# A nanobody meets a lysine on a colicin D immunity domain

A lysine near the end of a helix stands out at this site, its long, greasy stem tipped with a positive charge. It belongs to our target, a bacterial colicin D immunity protein domain-containing protein. Nothing here comes from a binding experiment: every structure and effect is a prediction.

Target sequence: MNLSKKYQELIVLLTQFLNGTLDADVLQKFVWEIIDYFSSAEKRDLPPVEEFEKVFWYVVWEVQHLATEDHLDDGTAQRELKEALAFLKGERSFPEEYIGRRP

Starting nanobody: QVQLVESGGGLVQSGDSLRLSCTASGRISSDNLVGWYRQAPGKRRELVADIIGENVPDYADSVKGRFTISRDNTKDTVYLQMNSLKPEDTAVYYCNALIIEEMRGYWGKGTQVTVSS

In silico complex, binder last:
């Protein structure tokens, strides 16, 4: 699994979701499949951790959390996801104290 | 290494149109994020519009319906068509590219847009 490509895809899907052109189920399935892959694989078979992964995993977990609570379409969730997208884009600085780790 | 050069800024009147261009020297894949930010005096730099992939644009609410971002896949060039300009649109406009594989952003020097009433 190429995480830089998944990072680019996450920007695309989140943009489409926030603009109302992507179903929540598509975004939920995307993050779930990534989490499942990393949860199921042997650690030695996984690529080395990349620096961009902190922001990536932070956003993946945020999406998964909101989807699990069935709140992806909530107005508060929409604001949180816009901020997450801003972090992915480098539009807003990602705080050093925030956590983003593989499963 | 990427250098970004903006062009097309200028002084116009309210209601006029301008088209900004951003040309990249160096390798930019269509998979990278390219867009426009602006900064007015005394304000934070803000996202105006960006585009990723072949045609996944995003816009600030203040410019939706008036501005259109587009990409020429053959020229490493991104355009911002600015219609129905308002004095509030007065700012320095910066091109930005995020090269995801590097996790590195590149900025142009900016181009001034001034809209008089």
């Amino acid at each position: 699994m190429n995480l830089s490509k998944k990072y680019q895809e996450l920007i695309v899907l989140l943009t489409q979701f926030l603009n109302g052109t992507l179903d929540a189920d598509v975004l939920q399935k995307f993050v779930w499949e990534i989490i499942d892959y990393f949860s199921s694989a042997e650690k030695r078979d996984l690529p080395p951790v990349e620096e961009f992964e902190k922001v990536f995993w932070y956003v993946v977990w945020e999406v998964q959390h909101l989807a699990t609570e069935d709140h992806l379409d909530d107005g508060t969730a929409q604001r949180e996801l816009k901020e997450a997208l801003a972090f992915l884009k480098g539009e807003r600085s990602f705080p050093e104290e925030y956590i983003g780790r593989r499963p | 290494q990427v250098q970004l050069v903006e062009s097309g800024g200028g002084l116009v009147q309210s209601g006029d149109s301008l088209r900004l261009s951003c040309t990249a020297s160096g390798r930019i894949s269509s998979d990278n994020l390219v867009g426009w930010y602006r900064q007015a005096p005394g304000k934070r730099r803000e996202l105006v519009a960006d585009i990723i992939g072949e045609n996944v644009p995003d816009y600030a609410d203040s410019v939706k319906g008036r501005f259109t971002i587009s990409r020429d896949n053959t020229k490493d060039t991104v355009y911002l068509q600015m219609n129905s300009l308002k004095p509030e649109d007065t700012a320095v406009y910066y091109c930005n590219a995020l090269i995801i594989e590097e996790m590195r952003g590149y900025w142009g020097k900016g181009t001034q847009v001034t809209v008089s009433s």

Numbering runs sequentially along each chain, with no antibody scheme. The lysine is target K89, which meets the nanobody's L33, D50, D58 and L98. Nearby, a target helix presents Y7, Q8, I11, V12 and T15. Each round makes swaps in the current lead, the best nanobody so far, and is judged against it.

## CDR3 and the surroundings of K89

Round 1 pairs L98->I with I100->Y, both in CDR3, and predicted binding is sharply reduced. L98 had rested against target K89, and I100 against target Y7 and Q8. The variant cannot be placed reliably, so neither the extra branching near the backbone nor the phenol ring can be singled out.

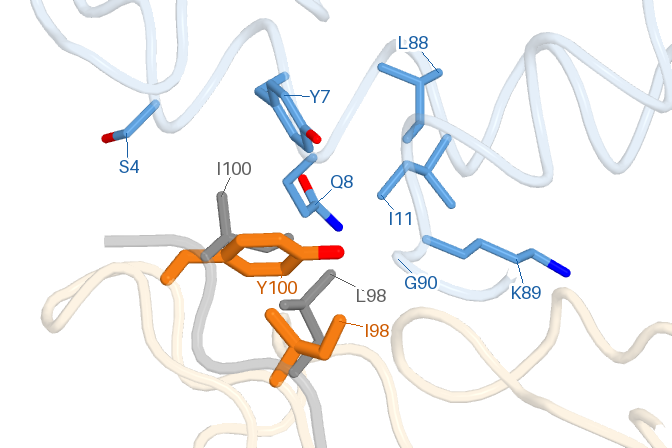
I100->Y and L98->I laid onto the earlier pose near target Y7, Q8 and K89, with old side chains gray, new ones orange and target residues blue. In every panel, a dashed line is a polar contact in that particular model; the text follows the consensus of the predictions, so the two can differ.

Round 2 tries D50->Y in CDR2, with a strongly negative predicted effect. The aspartate had formed a salt bridge with target K89, and no trustworthy pose emerges without it. Tyrosine removes the charge and adds bulk, either of which could matter.

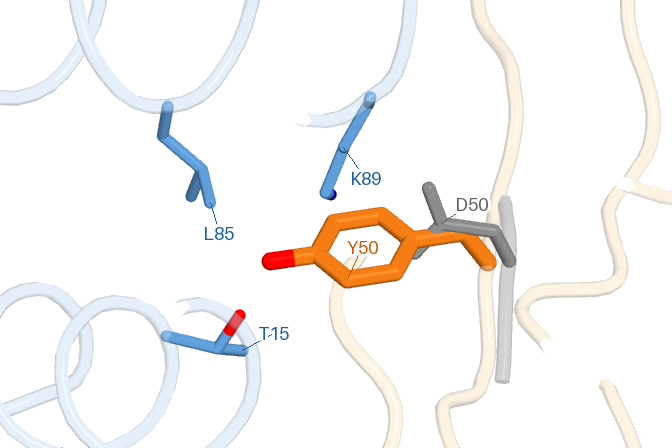
D50->Y laid onto the earlier pose, with target T15, L85 and K89.

In round 3, D31->L in CDR1 accompanies I100->W, and predicted binding is greatly reduced. Both original residues touched target Q8. Tryptophan may be too large here, or leucine may suit a polar neighbor poorly, but the pose is too uncertain to tell.

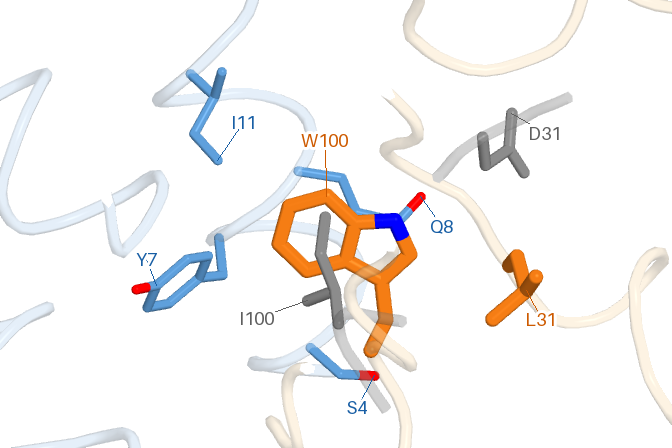
I100->W and D31->L beside target S4, Y7, Q8 and I11.

Round 4 brings I100->F and M103->F to CDR3, and the predicted effect is positive. F100 keeps target Y7 and Q8 and also reaches I11. F103 keeps target Y7 and F52 and adds S4. Flat, nonpolar rings plausibly cover more of this partly aromatic surface, though the two share the credit. Both enter the current lead.

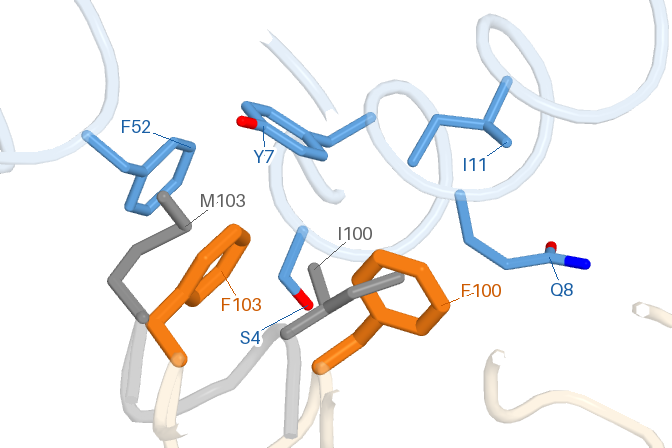
I100->F and M103->F with target S4, Y7, Q8, I11 and F52.

## CDR2 and position 98

Round 5 combines D50->I with L98->F, and predicted binding is much reduced. Both positions had contacted target K89, and the variant has no dependable pose. Isoleucine cannot form a salt bridge, a likely cost, although the larger ring at 98 may contribute.

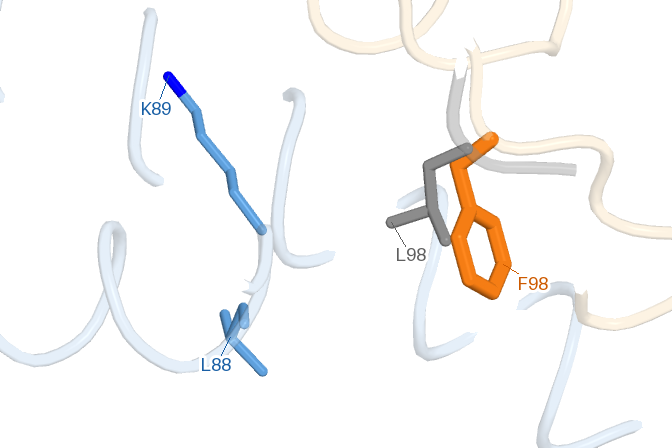
L98->F laid onto the earlier pose, with target L88 and K89.

For round 6, D31->Q and CDR2's I52->H, the predicted effect is heavily negative. D31 only grazed target Q8, whereas I52 lay across target Q8, I11 and V12. A polar histidine may suit that largely greasy patch badly, but there is no reliable structure to confirm it.

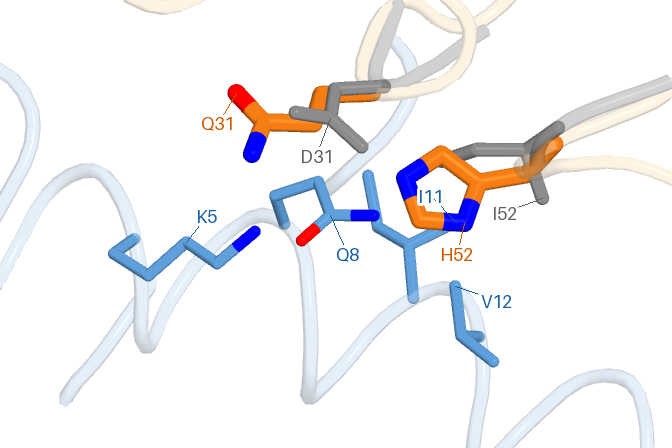
I52->H and D31->Q laid onto the earlier pose, with target K5, Q8, I11 and V12.

D50->E and I52->Q make up round 7, which leaves predicted binding far weaker. The new interface cannot be modelled with confidence. Glutamate keeps the charge that faced target K89 but carries it farther out, while glutamine puts an amide beside target I11 and V12. Either could upset the fit.

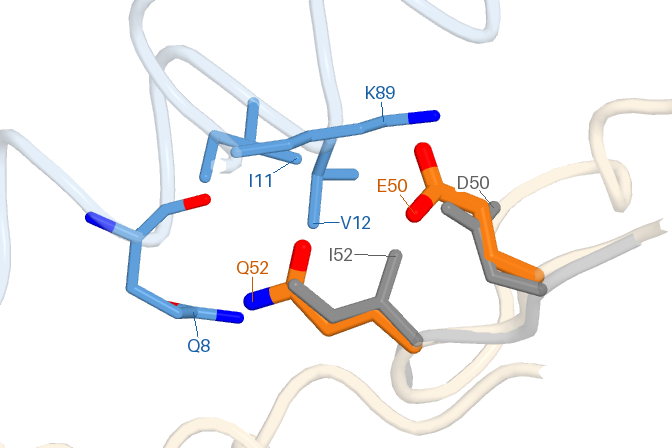
I52->Q and D50->E laid onto the earlier pose, with target Q8, I11, V12 and K89.

Round 8 tests D58->E in CDR2 with L98->H, and the predicted effect is strongly negative. D58 had touched target T15 and formed its own salt bridge to K89. A longer acid might miss that geometry, or histidine might sit badly against the lysine's stem. The pose is too uncertain to say which.

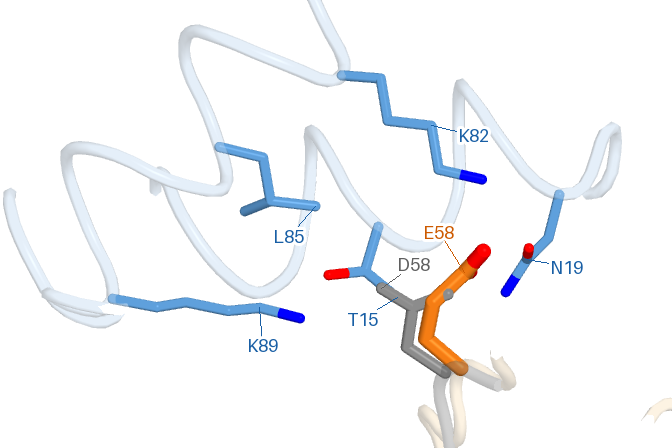
D58->E laid onto the earlier pose, with target T15, N19, K82, L85 and K89.

Round 9 makes one swap, L98->P, and predicted binding is steeply reduced, with no convincing pose. Proline lacks the reach that brought leucine to target K89. It also constrains the backbone and removes a hydrogen-bond donor, so it may distort the base of CDR3.

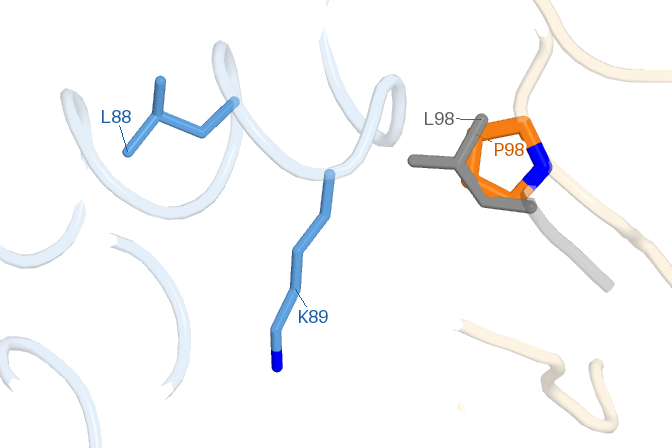
L98->P beside target L88 and K89.

## The edges of the interface

In round 10, L33->T in CDR1 joins F103->W, for a large negative predicted effect. L33 had leaned on target K89, and F103 on target S4, Y7 and F52. Threonine offers less nonpolar surface and tryptophan needs more room, but no reliable pose separates these explanations.

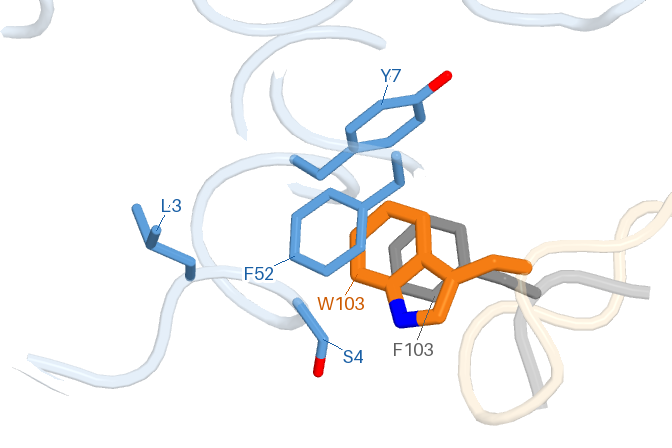
F103->W with target L3, S4, Y7 and F52.

Round 11 introduces P57->T in CDR2 and G105->H in CDR3, and predicted binding is improved. Threonine keeps the backbone hydrogen bond that proline made to target N19. Histidine forms a hydrogen bond to the backbone of target K89, where glycine had no lasting contact.

Elsewhere, binder V56 gains target V12, while binder I52 loses target I11 and binder D58 loses target T15. The new bond may help, as may a less constrained CDR2, but neither swap is tested alone. Both pass into the current lead.

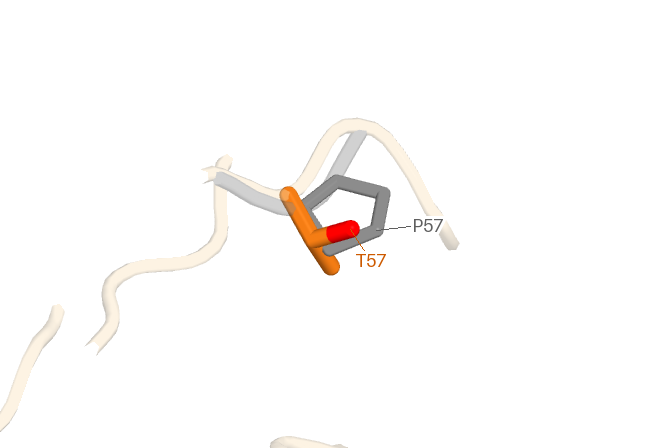
P57->T, with no target residue close enough to be drawn.

Round 12 is F103->M, a return to the starting residue, and the predicted effect is positive. Methionine touches the same target residues, S4, Y7 and F52, while binder H105 loses its hydrogen bond. The contacts do not explain the gain, though a flexible chain may settle more easily than a ring. M103 stays in the current lead, and the result suggests that F100 drove the gain in round 4.

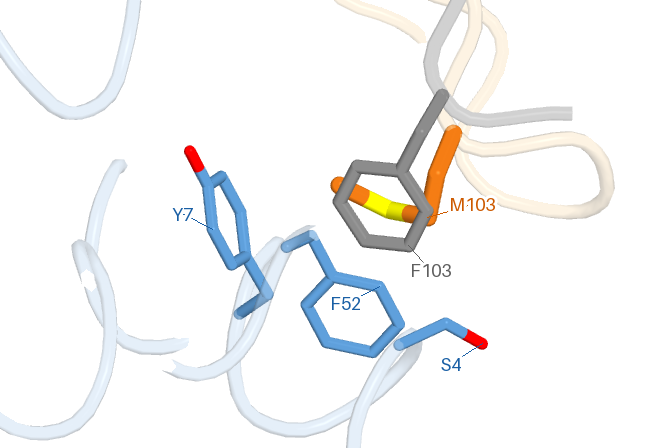
F103->M with target S4, Y7 and F52.

## Between the Y7 helix and K89

With L33->Y and L98->N in round 13, predicted binding is greatly reduced. L33 had contacted target K89, while L98 by now only brushes target I11 and L88. A bulky phenol and a small amide could each disturb this mostly nonpolar setting, though the variant's placement is unresolved.

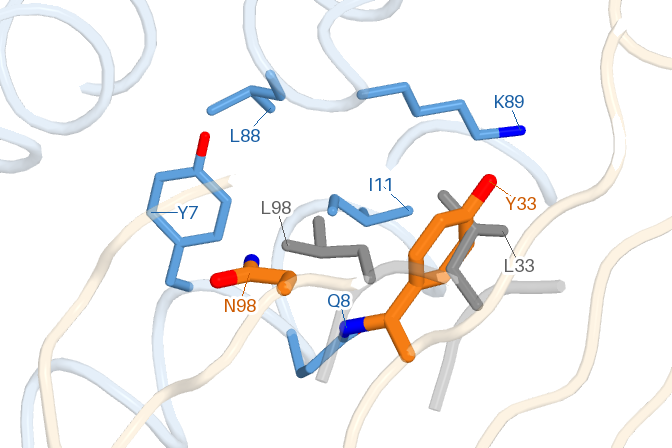
L98->N and L33->Y with target Y7, Q8, I11, L88 and K89.

Round 14 couples I52->F with F100->A, and the predicted effect is strongly negative. The binder's new F52 keeps target V12 but loses Q8. A100 keeps only target Q8, giving up Y7 and I11, and binder D50 sits less snugly against target K89. New contacts from binder L47 to target E91 and binder H105 to target K89 do not compensate. The space left by alanine is a likely culprit, though it is not tested alone.

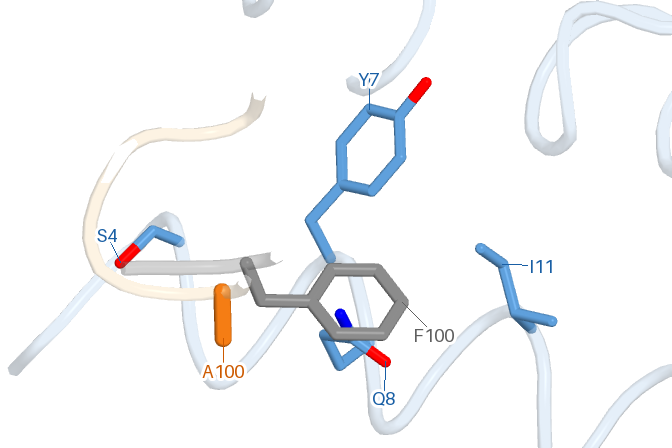
F100->A with target S4, Y7, Q8 and I11.

In round 15, S29->D in CDR1 and L98->F leave predicted binding much reduced. Position 29 makes no steady contact before or after. F98 reaches target K89 and G90, binder I52 regains target I11, and binder H105 bonds to the backbone of target G90. However, binder M103 loses target S4 and Y7, and framework Y37 loses target E91. The ring may be shifting the nanobody, buying some contacts at the expense of others.

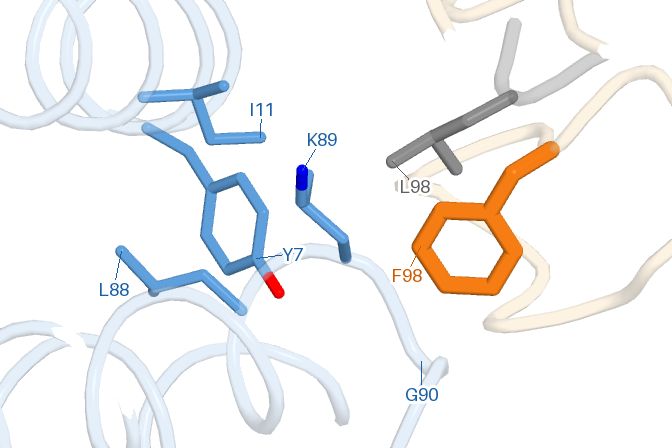
L98->F with target Y7, I11, L88, K89 and G90.

Round 16 tries I52->V, and predicted binding is essentially unchanged. Valine, one carbon smaller, holds on to target V12 but loses Q8, suggesting that this position's contact with Q8 matters little. The current lead keeps isoleucine.

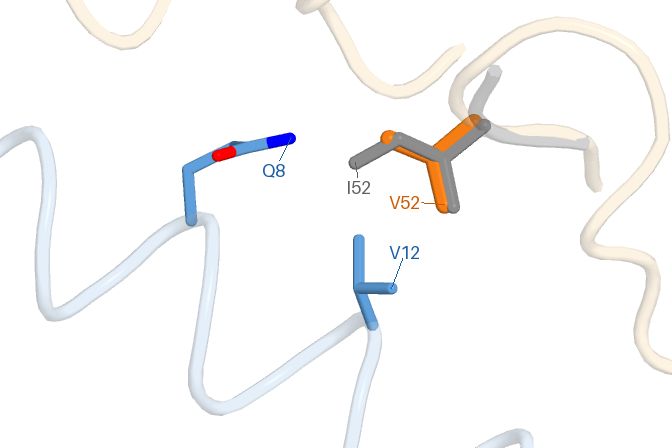
I52->V beside target Q8 and V12.

Round 17 pairs D31->N with F100->L, and the predicted effect is sharply negative. N31 settles against target Q8, where D31 had only skimmed target K5 and Q8. L100 keeps target Y7 and Q8 but misses I11. Binder Y37 also loses target E91, and binder M103 loses target S4. Leucine may simply cover too little of the helix, though the lost charge at 31 could contribute.

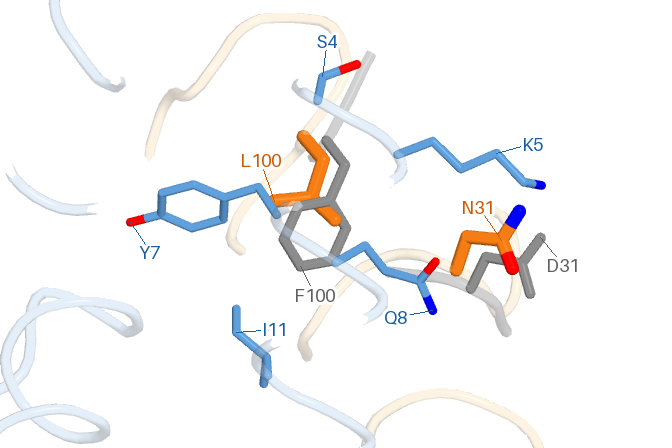
F100->L and D31->N with target S4, K5, Y7, Q8 and I11.

## What this target wants

The best design is the round 12 lead, which differs from the start by P57->T, I100->F and G105->H. Its predicted binding is greatly improved, and its interface is modelled with confidence.

Final nanobody: QVQLVESGGGLVQSGDSLRLSCTASGRISSDNLVGWYRQAPGKRRELVADIIGENVTDYADSVKGRFTISRDNTKDTVYLQMNSLKPEDTAVYYCNALIFEEMRHYWGKGTQVTVSS

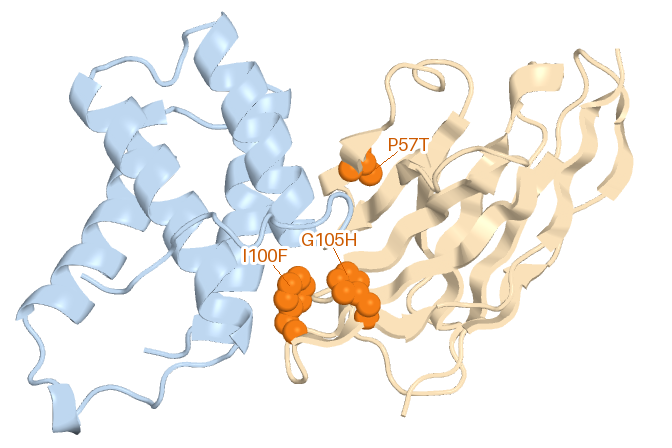
The whole final complex, with the target pale blue, the binder pale orange and side chains that differ from the start as orange spheres.

Around target K89, the predictions favor short acids at binder positions 50 and 58, with leucine at 33 and, close by, at 98. Every variant that alters one of these fares far worse, though only D50->Y and L98->P are tested alone. Framework Y37 and L47 rest against target E91.

Along the helix, the predictions favor phenylalanine at binder position 100, spanning target Y7, Q8 and I11, and methionine at 103, meeting target S4, Y7 and F52. Position 52 suits a branched aliphatic residue, isoleucine or valine, against target V12. Binder V56 covers target T15 and Q16, and the backbone of binder T57 bonds to target N19. T57 and H105 are favored as a pair, although H105 keeps no steady contact.

The predictions argue against removing or lengthening the acids, putting proline or a ring at 98, making 52 polar, shrinking 100, or placing tryptophan at 100 or 103. Most of these warnings come from paired swaps, so they apply more firmly to the combinations than to any single residue.